# Editing a minibinder against a LysM domain-containing protein

The target is a LysM peptidoglycan-binding domain-containing protein from Eubacteriales.

Target sequence: MRIIAKEFNNPSNRLEFSWLPTEIKDNGGNVMFASYNLLDRGEFVRPSGNDLRKISWDGRFPGEARKEEPYLVSDWEAPEDCDDLLRQWASKRKKVKLTIENTNINKFTCYINNYSSTYTGGFGDIEYSIEWIAYKSLSVNVTKRSKTVKKQTKRAKKDYKTHIVKSGDTLWGIAAKYLGKGTRWKEIYKLNKSTIEKAAKAQGFKSSHNGHWIWPKTTLKLPKK

Starting binder: MSVYQKRLNRLSRIALVLSADQDDEPSEETQEAIEETWDEQDEVADAAEEAGIKLEPPEGMMGSGPPPDAGNGIPEDPEAYIRRLREELSQ

In silico complex, binder last:
């Protein structure tokens, strides 16, 4: 089992925990509730999203006198260098990719939420407590799919309702009007990516910036409501 | 302007700058960053709906594109610009 932390945009700035913790706490992803007050109705609670996944443990950085100990799972690094790196990541709010081998924690994008440390013993050990918090509100499992599907025997034909872009339209506005929710604009973009990008290039732009820009007379297929 | 609309506008601007800082196809890392920003927009929109606040289209979405001579819209230092917006979102 190895625990490896790499700075998100600078992976050479990294830490491998040579002295493994005895326990790793994995917490969060629960539905969060917001409390509101209404006039003459008192406080009420509604779902407002999910709490962030938190990974935490207590550990030690072994002092130099321990650098040859058989329980170290990686090359020894000076405890003060490890401590300084974690303090820098915490204070600068650096994004980190955390991997804990043989777990579902693989390239987990997070921040240090809490970090504390204390010099202990006569060997220069540093005891620390660390809590990592998800960059997103929920843990994300990344599944990469690359498939080419040949349909030579059966073909399902889809009839889409269409919308011709007018001056002043946005994908957000179109989604709000026809799909009931402006945030569904991304579905329209994905369904019409080729057409939208072609229109952008015809106007002399490199891209539509993922559908932030659309042009009049573009015909868009609409997903079902 | 509501706090929800301000957050939505900042998130949309981050996504716009990430999209503008690439050629025809984004790198996998850049596309993941864009989609993370879109997930955050959905969280803001869900919170606004629960608060009974209607959102308008975020700033930077345009139905006729930018003027032809406006340039690409990339700030002089895109990484610093995104970092500043992220700091503002965390307040």
């Amino acid at each position: 089992m190895r625990i490896i932390a790499k700075e998100f945009n600078n992976p050479s700035n990294r830490l491998e925990f040579s002295w493994l913790p005895t326990e790793i706490k994995d917490n969060g992803g629960n539905v969060m509730f917001a409390s509101y007050n209404l006039l003459d109705r008192g406080e009420f609670v509604r779902p407002s999203g999910n709490d962030l996944r938190k990974i935490s443990w207590d550990g030690r950085f072994p002092g130099e006198a321990r650098k040859e100990e058989p329980y170290l799972v990686s090359d020894w690094e000076a405890p003060e260098d490890c401590d300084d790196l974690l303090r820098q990541w915490a204070s600068k709010r650096k994004k980190v990719k955390l991997t804990i081998e043989n777990t579902n924690i693989n390239k987990f994008t997070c921040y240090i939420n809490n970090y504390s440390s204390t010099y202990t013993g006569g060997f220069g050990d540093i005891e620390y407590s660390i809590e990592w918090i998800a960059y997103k509100s929920l843990s994300v499992n990344v599944t990469k799919r690359s498939k080419t599907v040949k349909k030579q025997t059966k073909r399902a034909k889809k009839d889409y309702k269409t919308h011709i872009v007018k001056s002043g339209d946005t994908l957000w506005g179109i989604a709000a009007k026809y799909l009931g929710k402006g945030t569904r604009w991304k579905e329209i973009y994905k369904l019409n990516k080729s057409t939208i990008e072609k229109a952008a290039k015809a106007q002399g732009f490199k891209s539509s910036h993922n559908g932030h820009w659309i042009w009049p007379k573009t015909t868009l297929k609409l997903p079902k409501k | 302007m509501s706090v929800y609309q301000k957050r939505l506008n900042r998130l949309s601007r981050i996504a716009l700058v990430l999209s503008a800082d690439q050629d025809d196809e984004p790198s996998e890392e850049t596309q993941e960053a864009i989609e993370e920003t879109w997930d955050e927009q959905d969280e803001v929109a869900d919170a606004a709906e629960e608060a009974g606040i209607k959102l308008e289209p975020p700033e930077g979405m345009m139905g006729s594109g930018p003027p032809p001579d406006a340039g690409n819209g990339i700030p002089e230092d895109p990484e610093a610009y995104i970092r500043r917006l992220r700091e503002e979102l965390s307040q």

All structures and binding outcomes here are computed predictions, not measurements.

## Helix 2 and the long loop

W38A with P66E is predicted to impair binding. In the starting binder, W38 on helix 2 lies against target W185, K186 and N210, while P66 in the loop rests on target F205 and W213. Alanine removes the large ring, and glutamate puts a charge beside aromatics. Either could matter, but the variant cannot be placed reliably on the target. The start remains the running best.

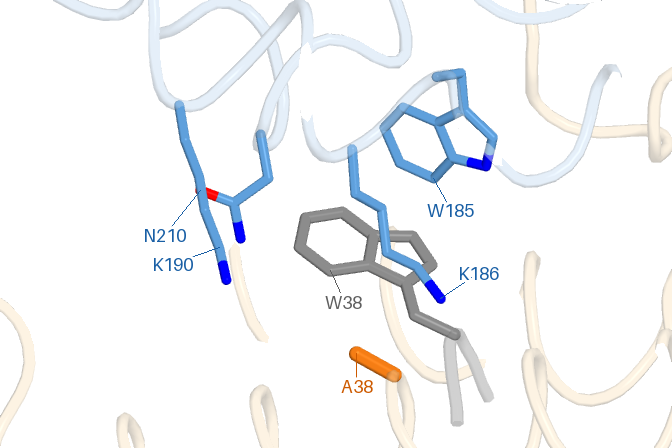
W38A near target W185, K186, K190 and N210, with the old side chain gray, the new one orange and target residues blue. These views use one predicted model apiece and draw its polar contacts as dashes; only those that persist from model to model count as bonds in the text.

Against the target, the Q41E and P66L variant is predicted to perform on par with the running best. Q41 on helix 2 only grazes the target, whereas glutamate forms a salt bridge with target K186. L66 loses the proline's aromatic contacts, and the loop trades some backbone hydrogen bonds for others. Gains and losses may cancel, and neither edit is kept.

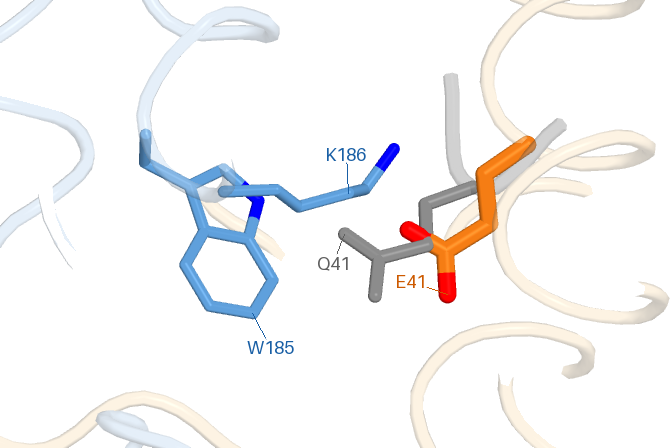
Q41E with target W185 and K186.

The L16N, E43K, E49T and P66I variant, set against the running best, is a weaker predicted binder. On helix 1, L16 packs against target H209 and H212; asparagine still reaches both, now hydrogen bonding to H209. T49 gives up the salt bridge to target K181, I66 leaves the aromatics, and K43 has no lasting partner. The lost charge pair is a plausible cost, though nothing isolates it.

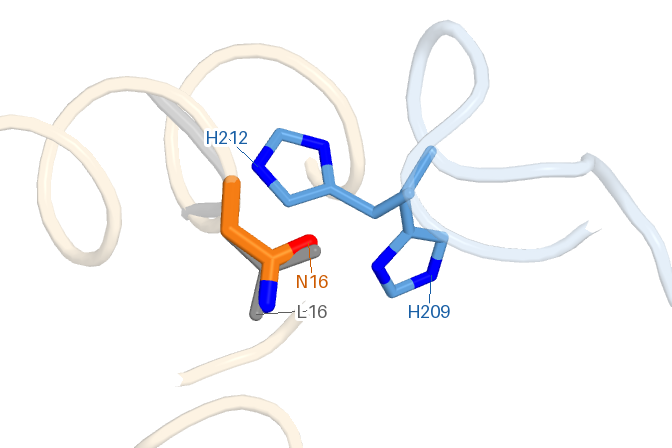
L16N beside target H209 and H212, with the old binder overlaid on the new pose.

L8R, E36D, E43K and E56Y in the binder: predicted to be a much poorer binder than the running best. No dependable pose emerges. Of the original residues, only L8 on helix 1 makes a firm contact, against target W172. Replacing that compact hydrophobic side chain with a long charged one is the natural suspect, but the other edits could contribute.

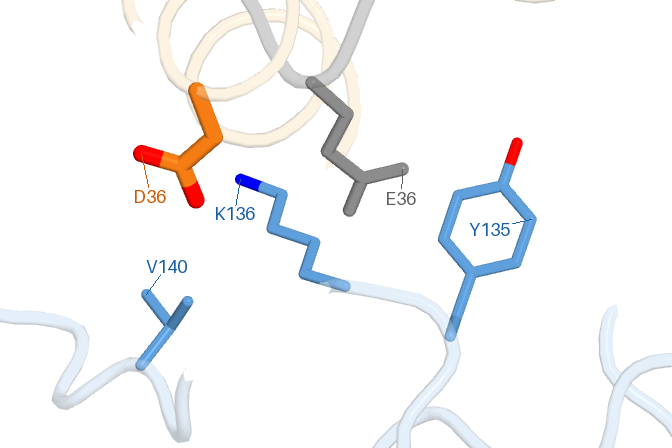
E36D near target Y135, K136 and V140, with the variant overlaid on the earlier pose.

## The loop along target G168 and D169

After P66S, the binder is expected to bind as before. Serine abandons the packing on target F205 and W213, and the pose shifts. Binder S64 picks up hydrogen bonds to the backbone of target K166, G168 and D169, while binder M62 and G63 lose backbone bonds. The proline therefore looks dispensable, perhaps because the loop can settle another way. The running best is unchanged.

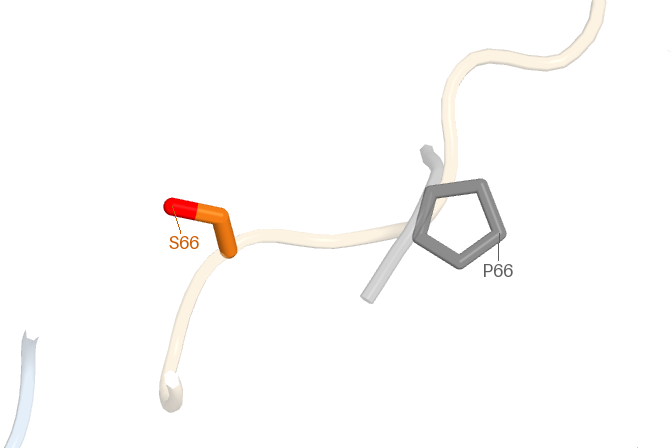
P66S, with the old binder overlaid on the new pose and no target residue close enough to draw.

The binder bearing G63P and P66S is predicted to engage the target far more tightly than the running best does. Since P66S alone is neutral, the gain points to G63P, at least alongside S66. Glycine makes a backbone hydrogen bond with target D169; proline instead packs against target G168. Its ring restricts the backbone and may hold the loop in a shape that fits. In the shifted pose, binder D23 also gains hydrogen bonds to target S207 and H209. This becomes the running best.

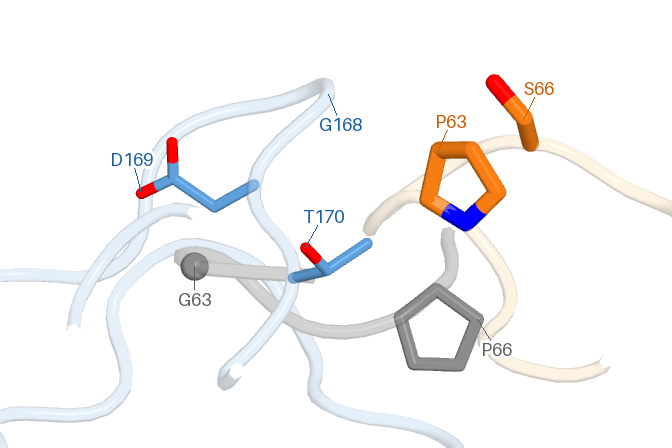
G63P and P66S with target G168, D169 and T170, the old binder overlaid on the new pose.

P67K is predicted to improve binding. Neither side chain at this loop position stays in contact with the target, so the effect appears indirect, perhaps through freeing the backbone next to S66. As the pose adjusts, binder W38 reaches target K190, and binder S12 and S19 hydrogen bond to target H212 and H209 respectively, although a few other contacts go. P67K joins the running best.

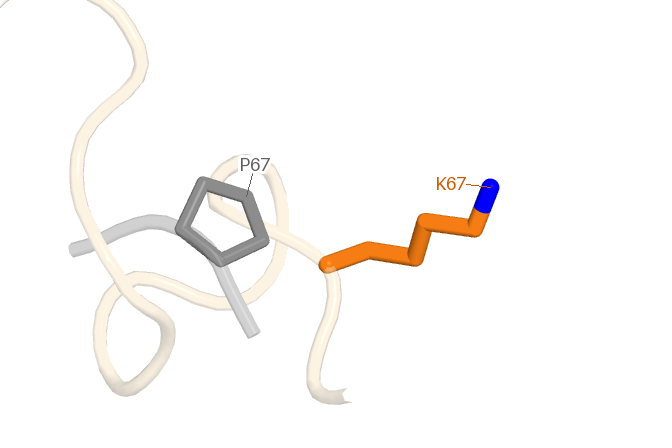
P67K, with the old binder overlaid on the new pose and no target residue within drawing range.

## The helices and their charged residues

Against the target, the R7I, D42N, E43Q and L89M variant is expected to perform far worse than the running best. D42 on helix 2 forms a salt bridge with target K186, which neutral asparagine reduces to a hydrogen bond. I7, Q43 and M89 find new packing around target Y36, F44 and P47, but the binder shifts, and its D23 and D24 lose target S207 and K206. The added packing seems a poor trade for those polar contacts.

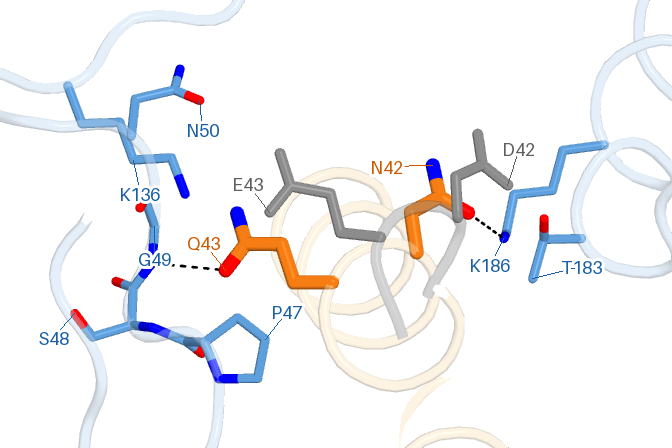
E43Q and D42N near target P47, K136, T183 and K186, with the old binder overlaid on the new pose.

The R84E variant, set against the running best, is a much weaker binder in the prediction. Position 84 on helix 3 has no steady target contact with either residue, yet the binder adopts a different pose. The contacts do not explain this. Reversing the charge might disturb the binder's own structure or its overall electrostatics.

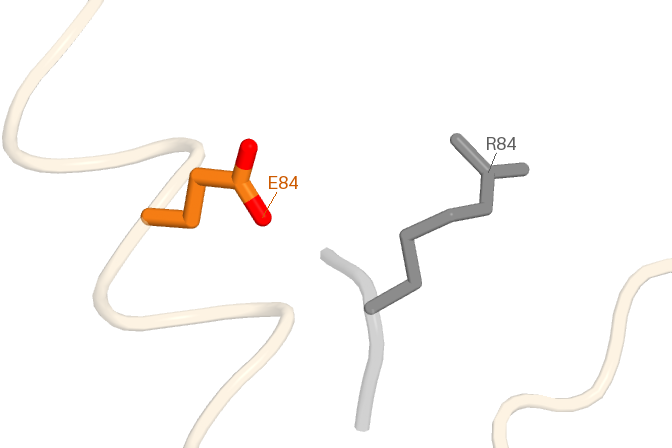
R84E, with the old binder overlaid on the new pose and no target residue near enough to show.

S64N and R86E in the binder: far poorer predicted binding than the running best. S64 fits between two stretches of target loop, hydrogen bonding to the backbone of K166, G168 and D169 and packing against I214, W215 and P216. Asparagine keeps the K166 bond but loses G168, D169 and I214, suggesting it is too large for the space. R86E also reverses a charge on helix 3 and ends a faint contact with target F33 and Y36, so the blame may be shared.

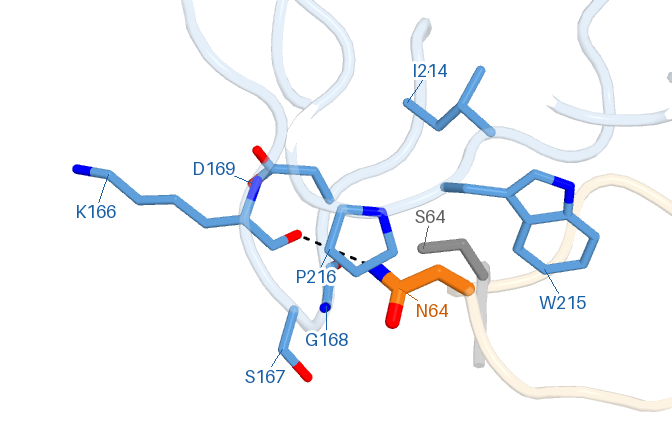
S64N among target K166, S167, G168, D169, I214, W215 and P216.

## Around target W213 and W172

After D23G, E32M, M62V and P75I, the binder is expected to bind much more loosely. Glycine removes the side chain with which D23 hydrogen bonds to target S207, and it can destabilize a helix. P75 in the loop packs on target W213, which isoleucine only brushes. V62 preserves methionine's contacts with target H212 and W213, and position 32 stays clear of the target. Positions 23 and 75 are thus the likelier causes.

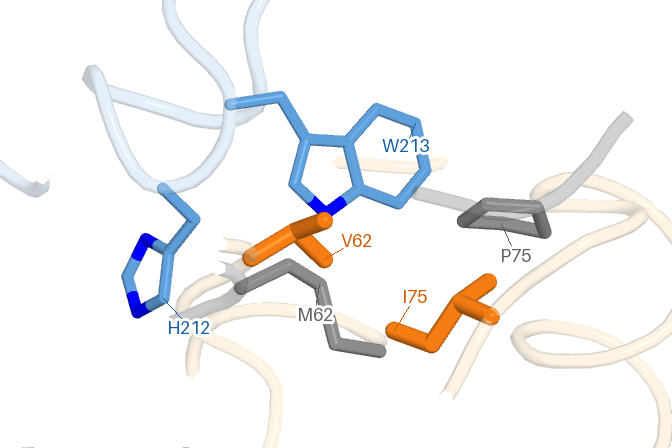
M62V and P75I by target H212 and W213, with the old binder overlaid on the new pose.

The binder bearing L11F, T30I, P57K and P75Y is modelled as engaging the target much less tightly than the running best does. K57 still packs on target W172, as the proline does, while F11 and I30 have no steady contact. Tyrosine at 75, despite its size, loses most of the contact with target W213. The pose shifts, and binder D23, D24 and D46 lose their polar partners. Both replacements of P75 hint that its compact ring matters, though neither is tested alone.

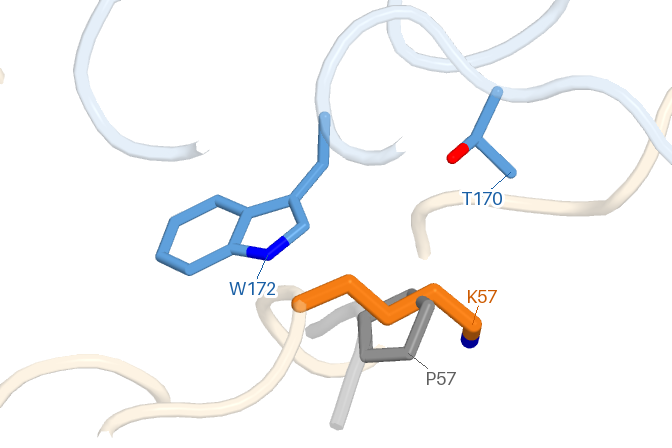
P57K beside target T170 and W172.

N9D, Q31E, P57L and P68D together are predicted to improve binding. Leucine at 57 keeps the packing on target W172 and extends it to T170, as a branched hydrophobic side chain well might. Binder W38 also reaches target Y189. The new acidic residues have no steady contacts, though they may suit the lysine-rich target surface from a distance. No single edit can take the credit, and all four enter the running best.

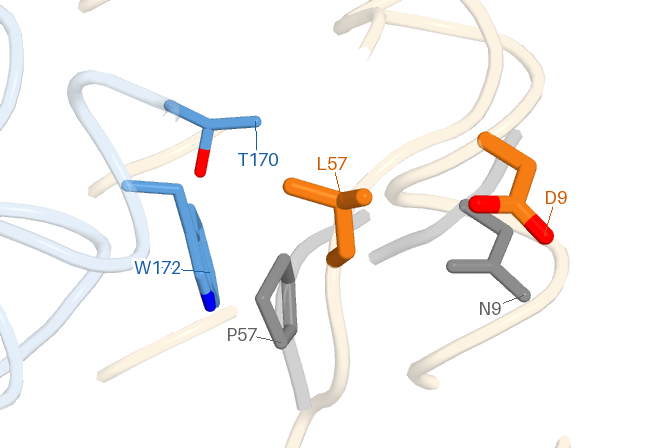
P57L and N9D, with target T170 and W172.

## The helix faces around target W185 and H209

Against the target, the W38N variant is predicted to perform far worse than the running best. The tryptophan spans target W185, K186, Y189, K190 and N210, covering aromatic rings and the nonpolar stems of lysines. Small, polar asparagine retains only K186, and binder S19, D23 and D24 lose their polar contacts as the pose moves. This single edit suggests that W38 anchors the interface, consistent with the earlier variant containing W38A.

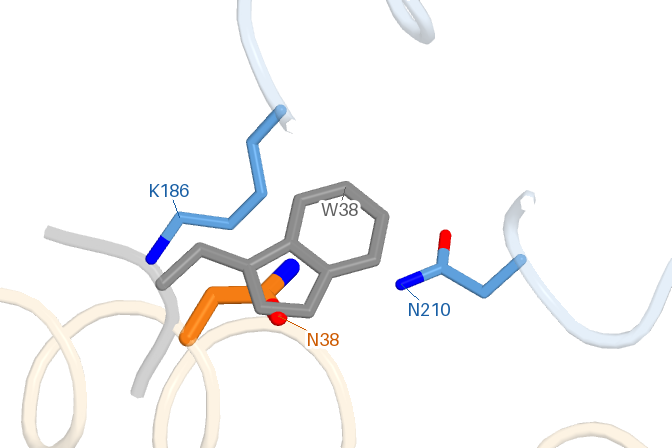
W38N near target K186 and N210, with the old binder overlaid on the new pose.

The L8K, S12A, D23E and E56Q variant, set against the running best, is expected to be a much weaker binder. Its placement is too uncertain to read new contacts. L8K again puts a charge where leucine meets target W172, and D23E lengthens the side chain that hydrogen bonds to target S207. Binder S12 and E56 have only marginal contacts to lose, so I would suspect the other two edits first.

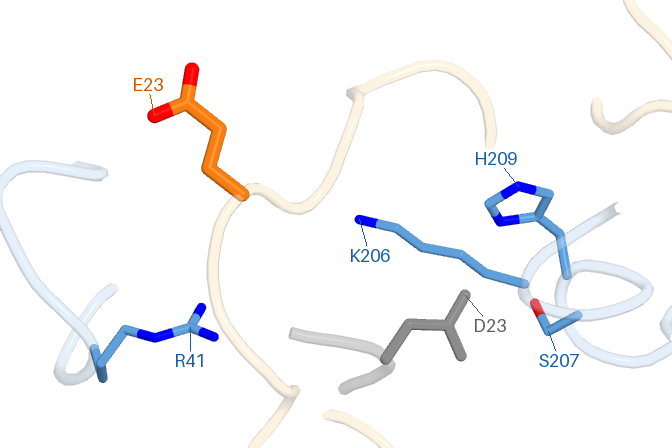
D23E near target R41, K206, S207 and H209, with the variant overlaid on the earlier pose.

R10F, L11V, L16A and R86T in the binder: much poorer computed binding than the running best. Here too, no reliable pose is found. Alanine is probably too short to replace L16 against target H209 and H212. R86 by now packs on target Y36 and L38, a reach threonine may lack. R10 and L11 have no steady target contacts, but their edits could affect helix 1 itself.

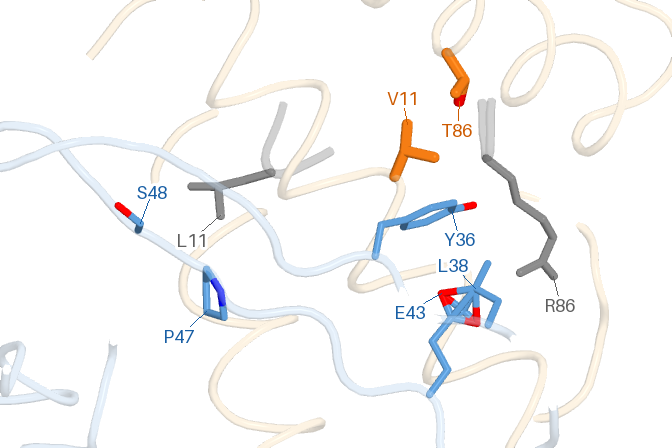
R86T and L11V with target Y36, L38, E43, P47 and S48, the variant overlaid on the earlier pose.

## What this target wants from a binder

The best design overall carries N9D, Q31E, P57L, G63P, P66S, P67K and P68D. It has a confidently modelled interface and is predicted to bind far better than the start.

Final binder: MSVYQKRLDRLSRIALVLSADQDDEPSEETEEAIEETWDEQDEVADAAEEAGIKLELPEGMMPSGSKDDAGNGIPEDPEAYIRRLREELSQ

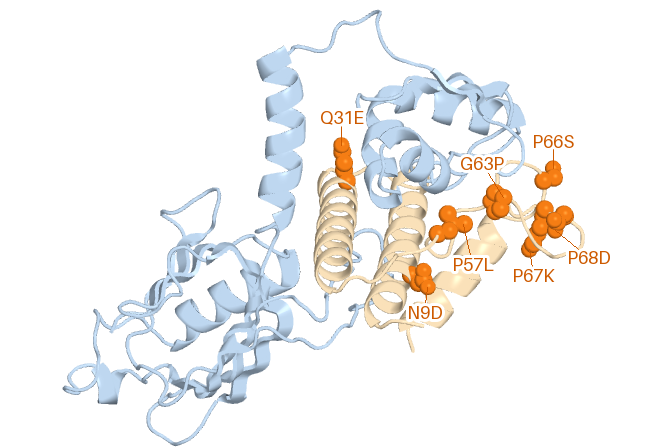
The final complex, with the target pale blue, the binder pale orange and side chains that differ from the start as orange spheres.

The predictions favor nonpolar cover for the target's aromatic residues. The best evidence is for a large aromatic at binder position 38, against target W185 and Y189. Binder L8, L55, L57, P58 and M61 surround target W172, L16 meets target H209 and H212, and binder I74, P75 and P78 cover target W213.

In the loop, they favor proline at 63 against target G168 and a small hydrogen-bonding residue at 64. The prolines at 66 and 67 can go. Around this core, acidic binder residues pair with target lysines: D24 and E79 with K206, D39 with K136, D42 with K186 and E49 with K181. Binder D23 adds a hydrogen bond to target S207.

The predictions argue most directly against a small polar residue at 38 and a charge reversal at R84, even though the latter has no steady target contact. More tentatively, since these edits come in groups, they disfavor a positive charge at 8, a larger side chain at 64, neutralizing D42 or E49, and replacing L16, D23, P75 or R86.